The site on this target, a cyclic nucleotide-binding domain-containing protein from Chloroflexota, posed a problem of mixed chemistry. Aromatic and methionine side chains lay along helices and adjoining loops, bordered by charged residues and backbone groups. A binder had to cover the greasy surface while leaving those polar groups with partners or access to water. All structures and binding outcomes here came from prediction, and none was measured.

Target sequence: METLEPILTKHPFFAGLEKHYLELLTGCASNERYDAGEYLFREGDVASKFFIIRHGRVSVEVGVPGGSTILYTHDEGDVVGWSWLFSPYHWHYSGRAMELTRVIALDGVCLRTKCEQDPVLGYEFMKRFSHKMMQSLDFTRIQLLDLYGLHKDEATNR

Starting binder, 63 residues: GREEIARLIEEAFRTGSEEAFKKFFKAFLEMDDEDDRQEMVKALFDQFKNNPDIADKFARLFG

Folding the sequences together gives this model.
């Protein structure tokens, strides 16, 4: 069984992060495994984890009348699940393993606390966050699905 | 500086516009002053904690 620091060191999201910060983050980290079909997180639940994908594939899904629909997927070398960062910390989508998936889960409260206590680490995290958000804004598929699948249709279905 | 970048994120949240968010992130990523970086990081975490409307917009965009 590998220790978590080498796994974080090798992951692209943490590229360039100094070793002592990676060591600090292992204090927030746990190794988790999901079989195909299992949910890493579910829409509406408390969002308390940030997921670093070591192996496998995660679909991000939203509820629609009659079931769910996939908005996008994330593979090995990516991250998933951002709602732990934003109050009131509830998942807006579900994340489901499409195949055997292994992740490092970082506790959200732990991660927020460490970033707030150390502005250098906080900046390094927010820099990586900003790159991911810019990538997301450039991929219009998420915005189009939000307009067609989540917006007022979800509110009016009640 | 940091006041300008804070105004950019406030404009992004006020308008909800994709272009305003891109403008903010670009300006944030181009920051090179350590004091400005630290102040902006503190401000961002404060906004994420204390502004649920901001949280909803980010979660819808990123998931």
């Amino acid at each position: 069984m590998e220790t978590l620091e080498p796994i974080l060191t090798k992951h692209p999201f943490f590229a360039g992060l100094e070793k002592h910060y990676l060591e600090l983050l292992t204090g927030c980290a746990s190794n988790e495994r999901y079989d195909a079909g299992e949910y890493l997180f579910r829409e509406g639940d408390v969002a308390s984890k940030f997921f670093i994908i070591r192996h496998g594939r995660v679909s991000v899904e939203v509820g629609v009348p009659g079931g769910s629909t996939i908005l996008y997927t994330h593979d090995e070398g990516d991250v998933v699940g951002w709602s732990w960062l934003f109050s009131p910390y509830h998942w807006h989508y579900s994340g489901r393993a499409m195949e055997l998936t292994r992740v490092i889960a970082l506790d959200g409260v732990c991660l927020r606390t460490k970033c707030e206590q150390d502005p250098v680490l906080g900046y390094e995290f927010m820099k990586r966050f900003s790159h991911k958000m810019m990538q997301s804004l450039d991929f219009t598929r998420i915005q189009l699905l939000d307009l067609y699948g989540l917006h007022k249709d979800e509110a009016t279905n009640r | 500086g940091r006041e300008e970048i804070a105004r950019l994120i406030e404009e992004a949240f006020r308008t909800g516009s994709e272009e305003a968010f891109k403008k903010f992130f670009k300006a944030f990523l181009e920051m090179d002053d350590e004091d400005d970086r630290q102040e902006m990081v503190k401000a961002l975490f404060d906004q994420f904690k204390n502004n649920p409307d901001i949280a909803d917009k980010f979660a819808r965009l990123f998931g």

The binder met the target with its helices 2, 3 and 4 and its C-terminal loop. Every replacement below was made in the binder, on the best design so far. Residues numbered above 63 belong to the target, and lower numbers belong to the binder unless marked otherwise.

## Design 1: F48A

With F48A, the binder was predicted to hold the target far less avidly than the starting design. In helix 3, F48 had packed against the target's L85, F86 and M126 and hydrogen-bonded to S87 through its backbone. With alanine, no reliable bound arrangement emerged, probably because a methyl group left too much of that hydrophobic patch unfilled.

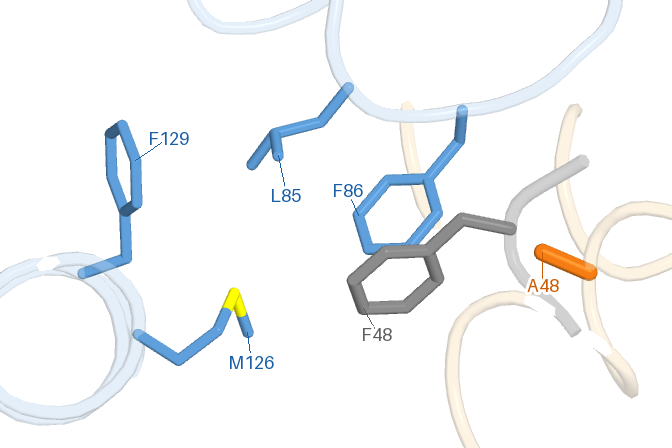
F48A beside target L85, F86, M126 and F129, with the old side chain gray, the new one orange and the target's residues blue. Each close-up shows one of several predicted models, with close polar atoms joined by dashes; only those that persist from model to model count as bonds in the text.

## Design 2: L29V

For L29V, predicted binding moved upward. The leucine in helix 2 had rested on the target's K127, S130 and H131. Valine kept K127 and H131, exchanged S130 for M134, and made a backbone hydrogen bond to Y123, as did its neighbor F28. The shorter side chain may have let the helix settle more favorably. L29V was carried forward.

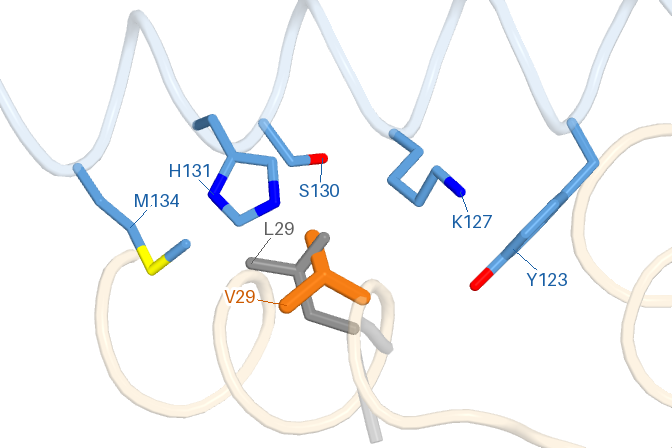
L29V with target Y123, K127, S130, H131 and M134.

## Design 3: K22M/R37K/F45T/F62V

Benchmarked against the best design so far, K22M/R37K/F45T/F62V ranked far lower for predicted binding. No dependable pose remained. K22 in helix 2 had formed a salt bridge with target D138, which methionine cannot do. In helix 3, R37 had lain on Y123, and F45 on L85, C115, E116 and M126, while F62 in the loop had covered M133 and L137. Losing a charge pair and aromatic bulk together could explain the result.

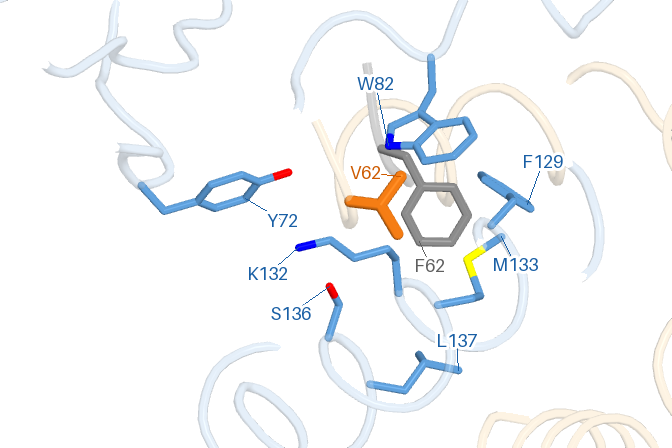
F62V among target W82, F129, M133, S136 and L137.

## Design 4: K22F/F25I/F28I/F45G

K22F/F25I/F28I/F45G was flagged as probably far looser than the best design so far. The model could not place it with confidence. In helix 2, F25 had spanned the target's F129, S130, M133, M134 and L137, and F28 had met Y123, M126 and K127. Isoleucine offers less reach than these rings, and the F45 side chain and K22 salt bridge disappeared too, so no single cause stood out.

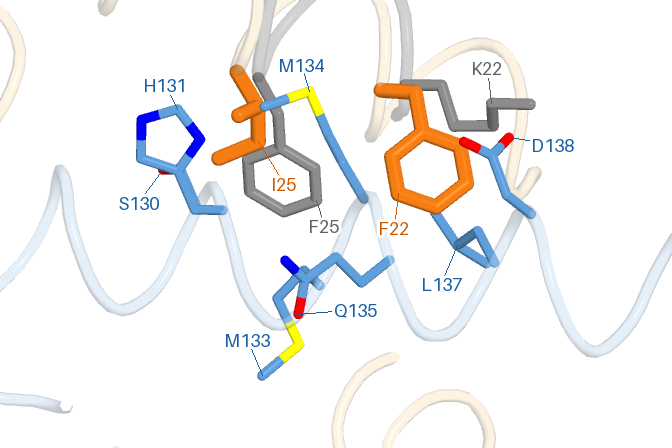
F25I and K22F laid onto the earlier design's pose, near target S130, M133, M134, L137 and D138.

## Design 5: E18P/V41F/F62V/G63Q

The E18P/V41F/F62V/G63Q variant was expected to bind on par with the best design so far. Position 18 in helix 2 shifted from target L137 to L145, F41 in helix 3 reached further than valine, and V62 lay on W82, F129 and M133. Where the terminal glycine had only grazed the target, Q63 hydrogen-bonded to G81 and S83. Meanwhile V29 lost its bond to Y123 and F45 left C115 and M126, so gains and losses may have canceled. Nothing was kept.

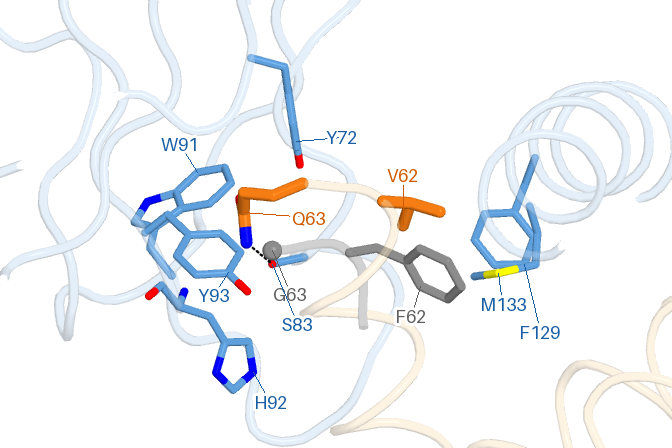
G63Q and F62V near target S83, W91, Y93, F129 and M133.

## Design 6: F58L

F58L left the binder, by prediction, about as potent at binding as the best design so far. In helix 4, leucine retained the contact with target F86 but gave up F129, and F48 lost a hydrogen bond to S87. A smaller hydrophobic side chain apparently sufficed here, though it was not adopted.

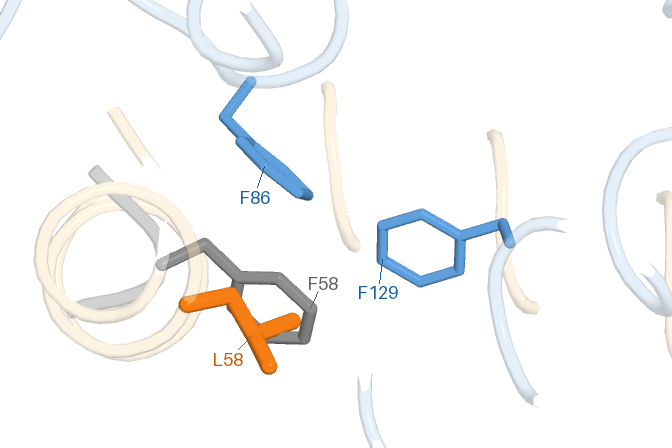
F58L beside target F86 and F129.

## Design 7: F28L/E30K/A55L/R60M

With F28L/E30K/A55L/R60M, the modelled binder held the target far less avidly. Its placement became uncertain. F28 had both packed on and hydrogen-bonded to target Y123, which E30 in the same helix only brushed. In helix 4, A55 had sat against F86 and the R60 backbone had bonded to Y93. Losing the ring at 28 or crowding position 55 were plausible but unseparated causes.

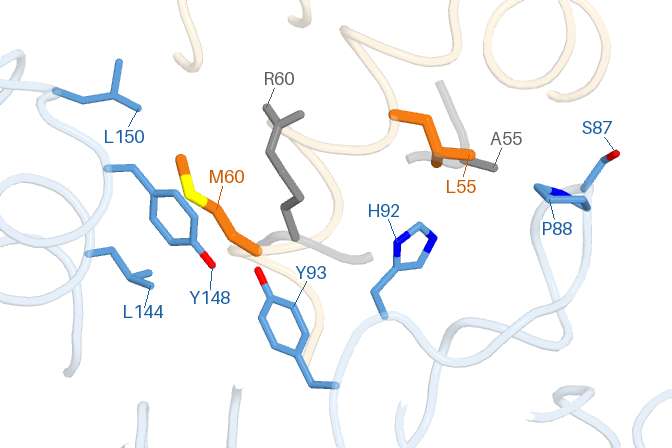
R60M and A55L near target S87, P88, H92 and Y93.

## Design 8: V41F

For V41F alone, predicted binding moved in neither direction. Valine had touched the target's G122 and Y123, and the ring added C115, P119 and M126. However, F45 lost C115, F48 lost a hydrogen bond to S87, and F58 lost F129. The ring seemed to redistribute packing more than improve it, and valine stayed.

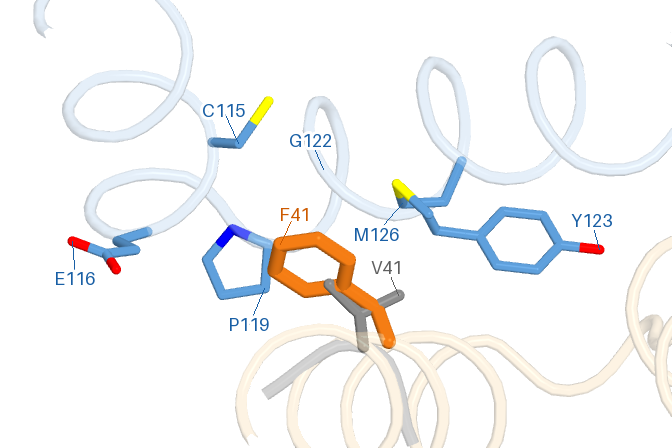
V41F with target C115, P119, G122, Y123 and M126.

## Design 9: F48L

Set against the best design so far, F48L ranked about equally for predicted binding. Leucine kept target L85 and F86 and the backbone pairing with S87. It no longer reached M126, which the binder's L44 picked up. Together with the alanine result, this suggested that position 48 needed bulk more than an aromatic ring. F48 was retained.

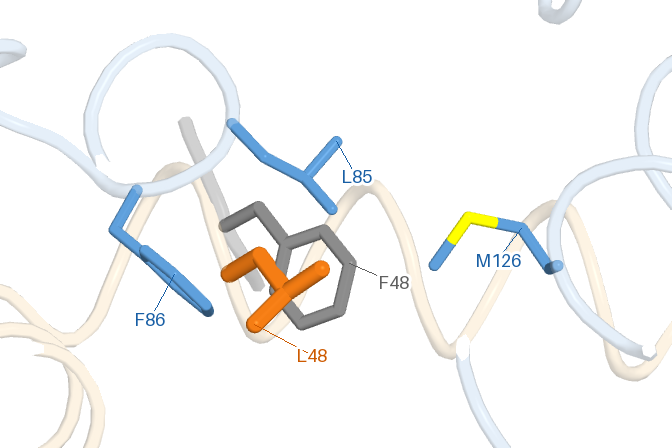
F48L against target L85, F86 and M126.

## Design 10: V29S/Q38F/V41W/F45L

V29S/Q38F/V41W/F45L was flagged as probably much looser than the best design so far. No convincing complex was found. Serine removed the nonpolar side chain that had met target K127, H131 and M134. Along helix 3, larger rings replaced the residues facing P119, G122 and Y123, while position 45 shrank. Crowding and lost packing could both have contributed.

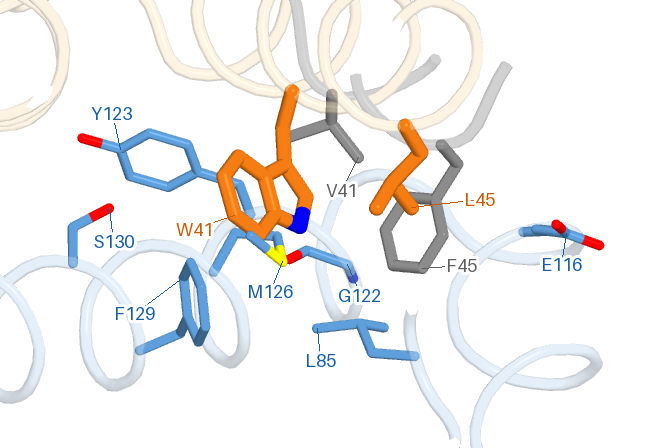
V41W and F45L laid onto the earlier design's pose, near target L85, E116, G122, Y123 and M126.

## Design 11: E18S/F48R/R60Q/F62D

The E18S/F48R/R60Q/F62D variant was expected to bind more weakly than the best design so far. S18 nearly lost target L137, while Q60 kept the backbone bond to Y93. R48 left the L85, F86 and M126 patch and hydrogen-bonded to Y89, and neighboring K49 lost its salt bridge with E116. D62 left M133 and L137 for hydrogen bonds with G81, W82 and S83. The new polar contacts apparently did not repay these losses.

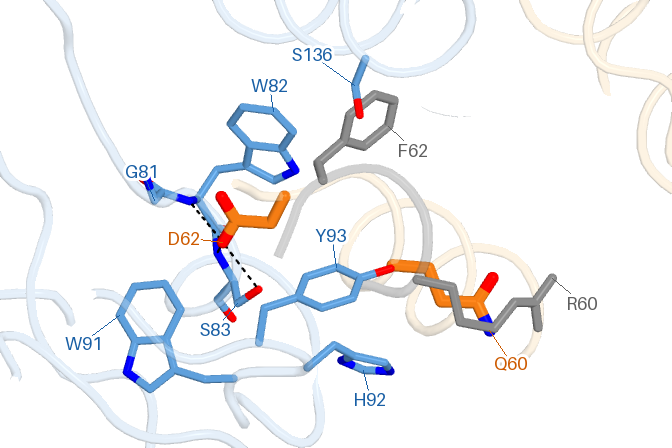
F62D and R60Q near target G81, W82, S83, H92 and Y93.

## Design 12: V41F/A55S/F58L/G63Q

V41F/A55S/F58L/G63Q made the binder, by prediction, more potent at binding than the best design so far. F41 again spread from target C115 to M126, S55 stayed on F86, and L58 met F86 and M133. Q63 packed against the target's V60, W82 and Y93 and hydrogen-bonded to Y72, G81, W82 and S83, several of those bonds using its backbone.

Glutamine's amide can both donate and accept hydrogen bonds, which suits this polar recess. Still, it could not be credited alone: V41F and F58L had each been neutral, A55S was never isolated, and design 5 had contained Q63 without a gain. The whole set was carried forward.

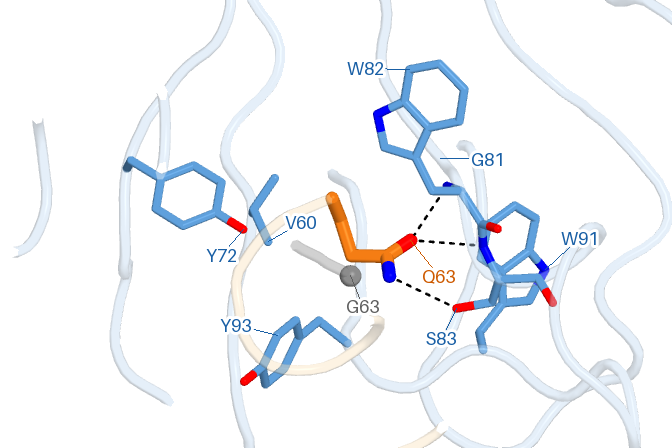
G63Q among target V60, Y72, G81, W82, S83 and Y93.

## Design 13: Q38I

With Q38I, the binder was predicted to hold the target much as before. Isoleucine in helix 3 lay on the target's P119 and V120, just as glutamine had. E34 gained V120 and F45 regained C115, but a greasier side chain at this edge brought no evident benefit, and Q38 stayed.

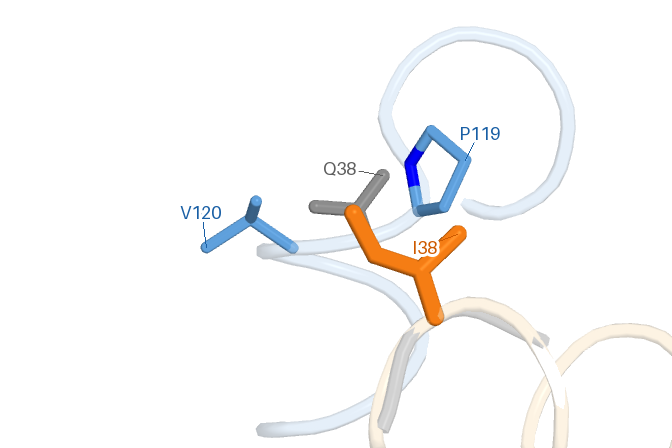
Q38I beside target P119 and V120.

## Design 14: R37A/M40V/F48L/F62V

For R37A/M40V/F48L/F62V, predicted binding moved sharply downward. A37 still touched target Y123, and position 40 in helix 3 had no lasting contact either way. L48 lost M126 and F129, and V62 met only F86, whereas F62 had covered W82, F129, K132, M133 and S136. F28 and V29 also lost their bonds to Y123. F48L had been tolerated on an earlier background, but trimming several side chains together may have loosened the whole fit.

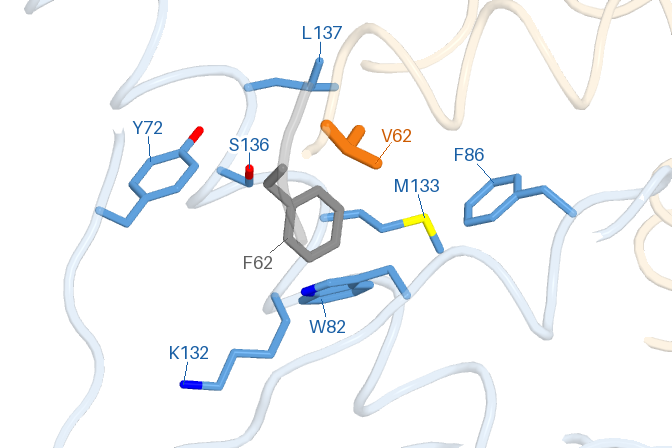
F62V near target W82, F86, K132, M133 and S136.

## Design 15: K26G/R37E/L58W/R60A

Compared with the best design so far, K26G/R37E/L58W/R60A ranked far lower for predicted binding. E37 hydrogen-bonded to target Y123, and A60 preserved the contacts with H92 and Y93. W58, despite its size, lost M133 and scarcely reached F86. In helix 2, G26 lost a faint contact with M134, E18 left L137, and the K22 salt bridge and F28 hydrogen bond broke. An ill-fitting tryptophan or a helix weakened by glycine might have shifted the binder.

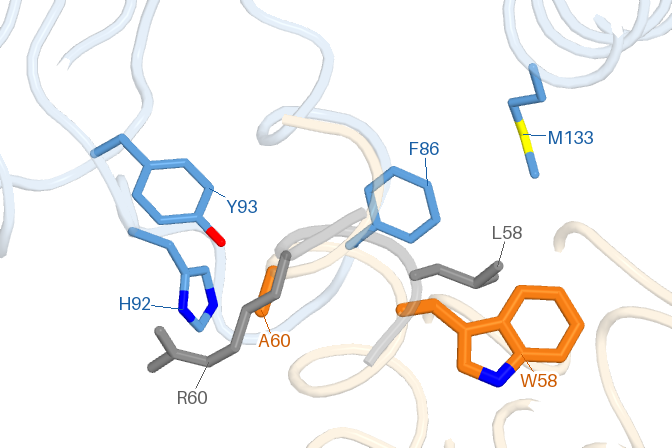
R60A and L58W with target F86, H92, Y93 and M133.

## Design 16: F25W/R37M/L44Y/F62Q

F25W/R37M/L44Y/F62Q was flagged as probably far looser than the best design so far. It had no trustworthy docked position. Larger rings replaced F25, against target M133 and M134, and L44 in helix 3, against M126. Position 37 lost its charge beside Y123, and position 62 became polar on a largely hydrophobic surface. Overfilling and a polar mismatch were both possible.

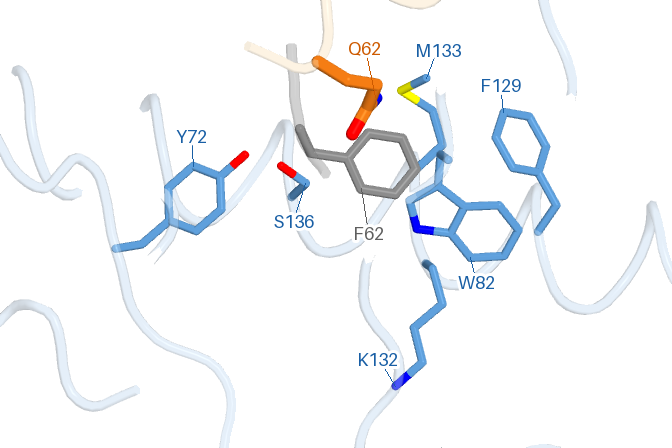
F62Q laid onto the earlier design's pose, near target W82, F129, K132, M133 and S136.

## Design 17: F25L/K26Q/F28L/F48Y

The F25L/K26Q/F28L/F48Y variant was expected to bind much more weakly than the best design so far. The prediction settled on no firm pose. Helix 2 lost both rings lying along the target from Y123 to M134, whereas K26 had been marginal. Tyrosine also brought a hydroxyl to the greasy patch around L85 and F86, where it may have lacked a partner.

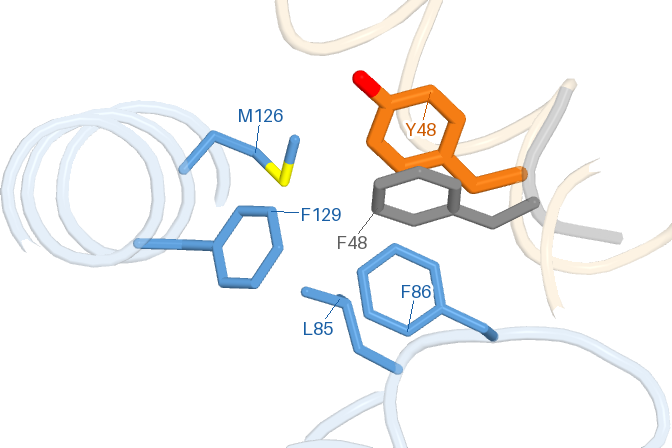
F48Y with target L85, F86, M126 and F129.

## Design 18: E18M/F25Y/F41Y/F45P

E18M/F25Y/F41Y/F45P left the binder, by prediction, far less potent at binding than the best design so far. The bound geometry was unresolved. Methionine replaced the glutamate beside target L137, and hydroxyls were added to rings that had packed near M133 and M126. Proline removed the ring on L85 and, lacking a backbone NH, may have distorted helix 3.

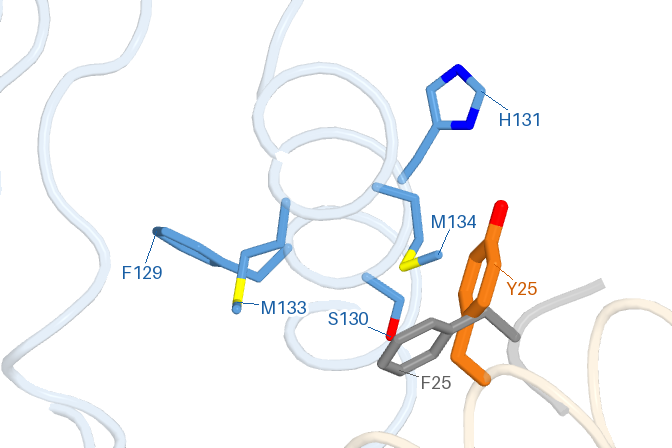
F25Y beside target F129, S130, M133 and M134.

## Design 19: K26Q

With K26Q, the binder was predicted to hold the target about as before. Glutamine packed on target M134, which lysine had only skimmed, and the binder's M31 reached Y123. These small additions were not enough to keep it, and the result suggested that K26Q alone did not explain design 17.

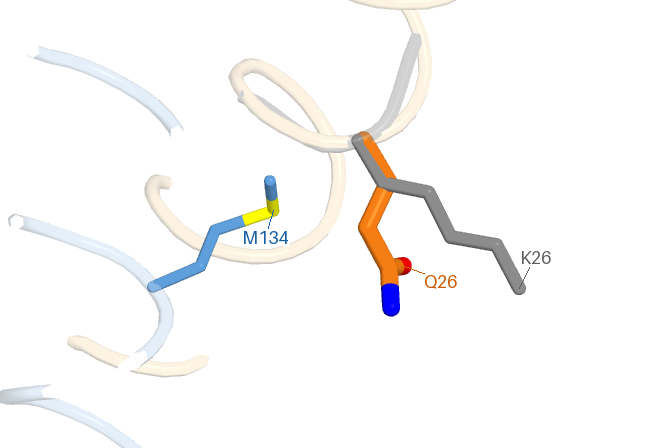
K26Q next to target M134.

## What the predictions favor

The best design overall was design 12, which carried L29V/V41F/A55S/F58L/G63Q. It had a confidently modelled interface and ranked far above the start for predicted binding.

Final sequence: GREEIARLIEEAFRTGSEEAFKKFFKAFVEMDDEDDRQEMFKALFDQFKNNPDISDKLARLFQ

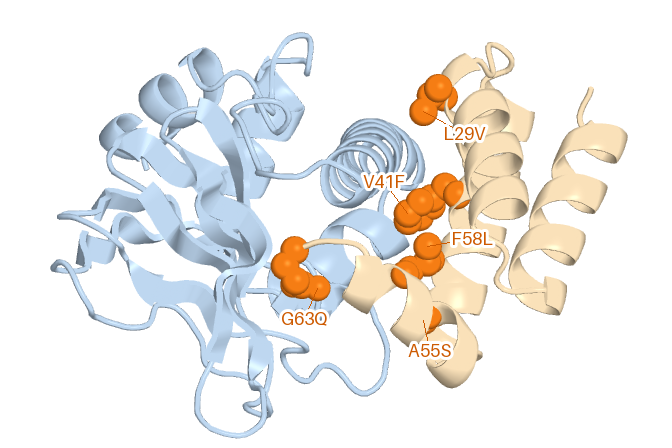
The whole final complex, with the target pale blue, the binder pale orange and the side chains that differ from the start as orange spheres.

The predictions favored a broad hydrophobic face over the target's L85, F86, Y123, M126, F129, M133 and M134. Binder F25, F28, F45 and F48 formed its center. Position 48 needed a large side chain, with phenylalanine or leucine serving. Every design that altered 25, 28 or 45 lost its pose, though always alongside other replacements, so phenylalanine remained the safest choice there. Valine was preferred to leucine at 29, while 41 accepted valine or phenylalanine and 58 accepted leucine or phenylalanine.

Around that center, the best design paired K22 with target D138 and K49 with E116, and laid R37 on Y123. It ended with F62 against M133 and Q63 hydrogen-bonded around G81 to S83, a glutamine that improved the prediction only as part of a set. Positions 26 and 38 tolerated the replacements tried singly.

The predictions argued against hollowing out position 48 and, less directly, against shrinking several central side chains at once, putting charges or tryptophans into the hydrophobic face, or placing glycine or proline in the middle of the contact helices. Additional contacts alone often left predicted binding unchanged.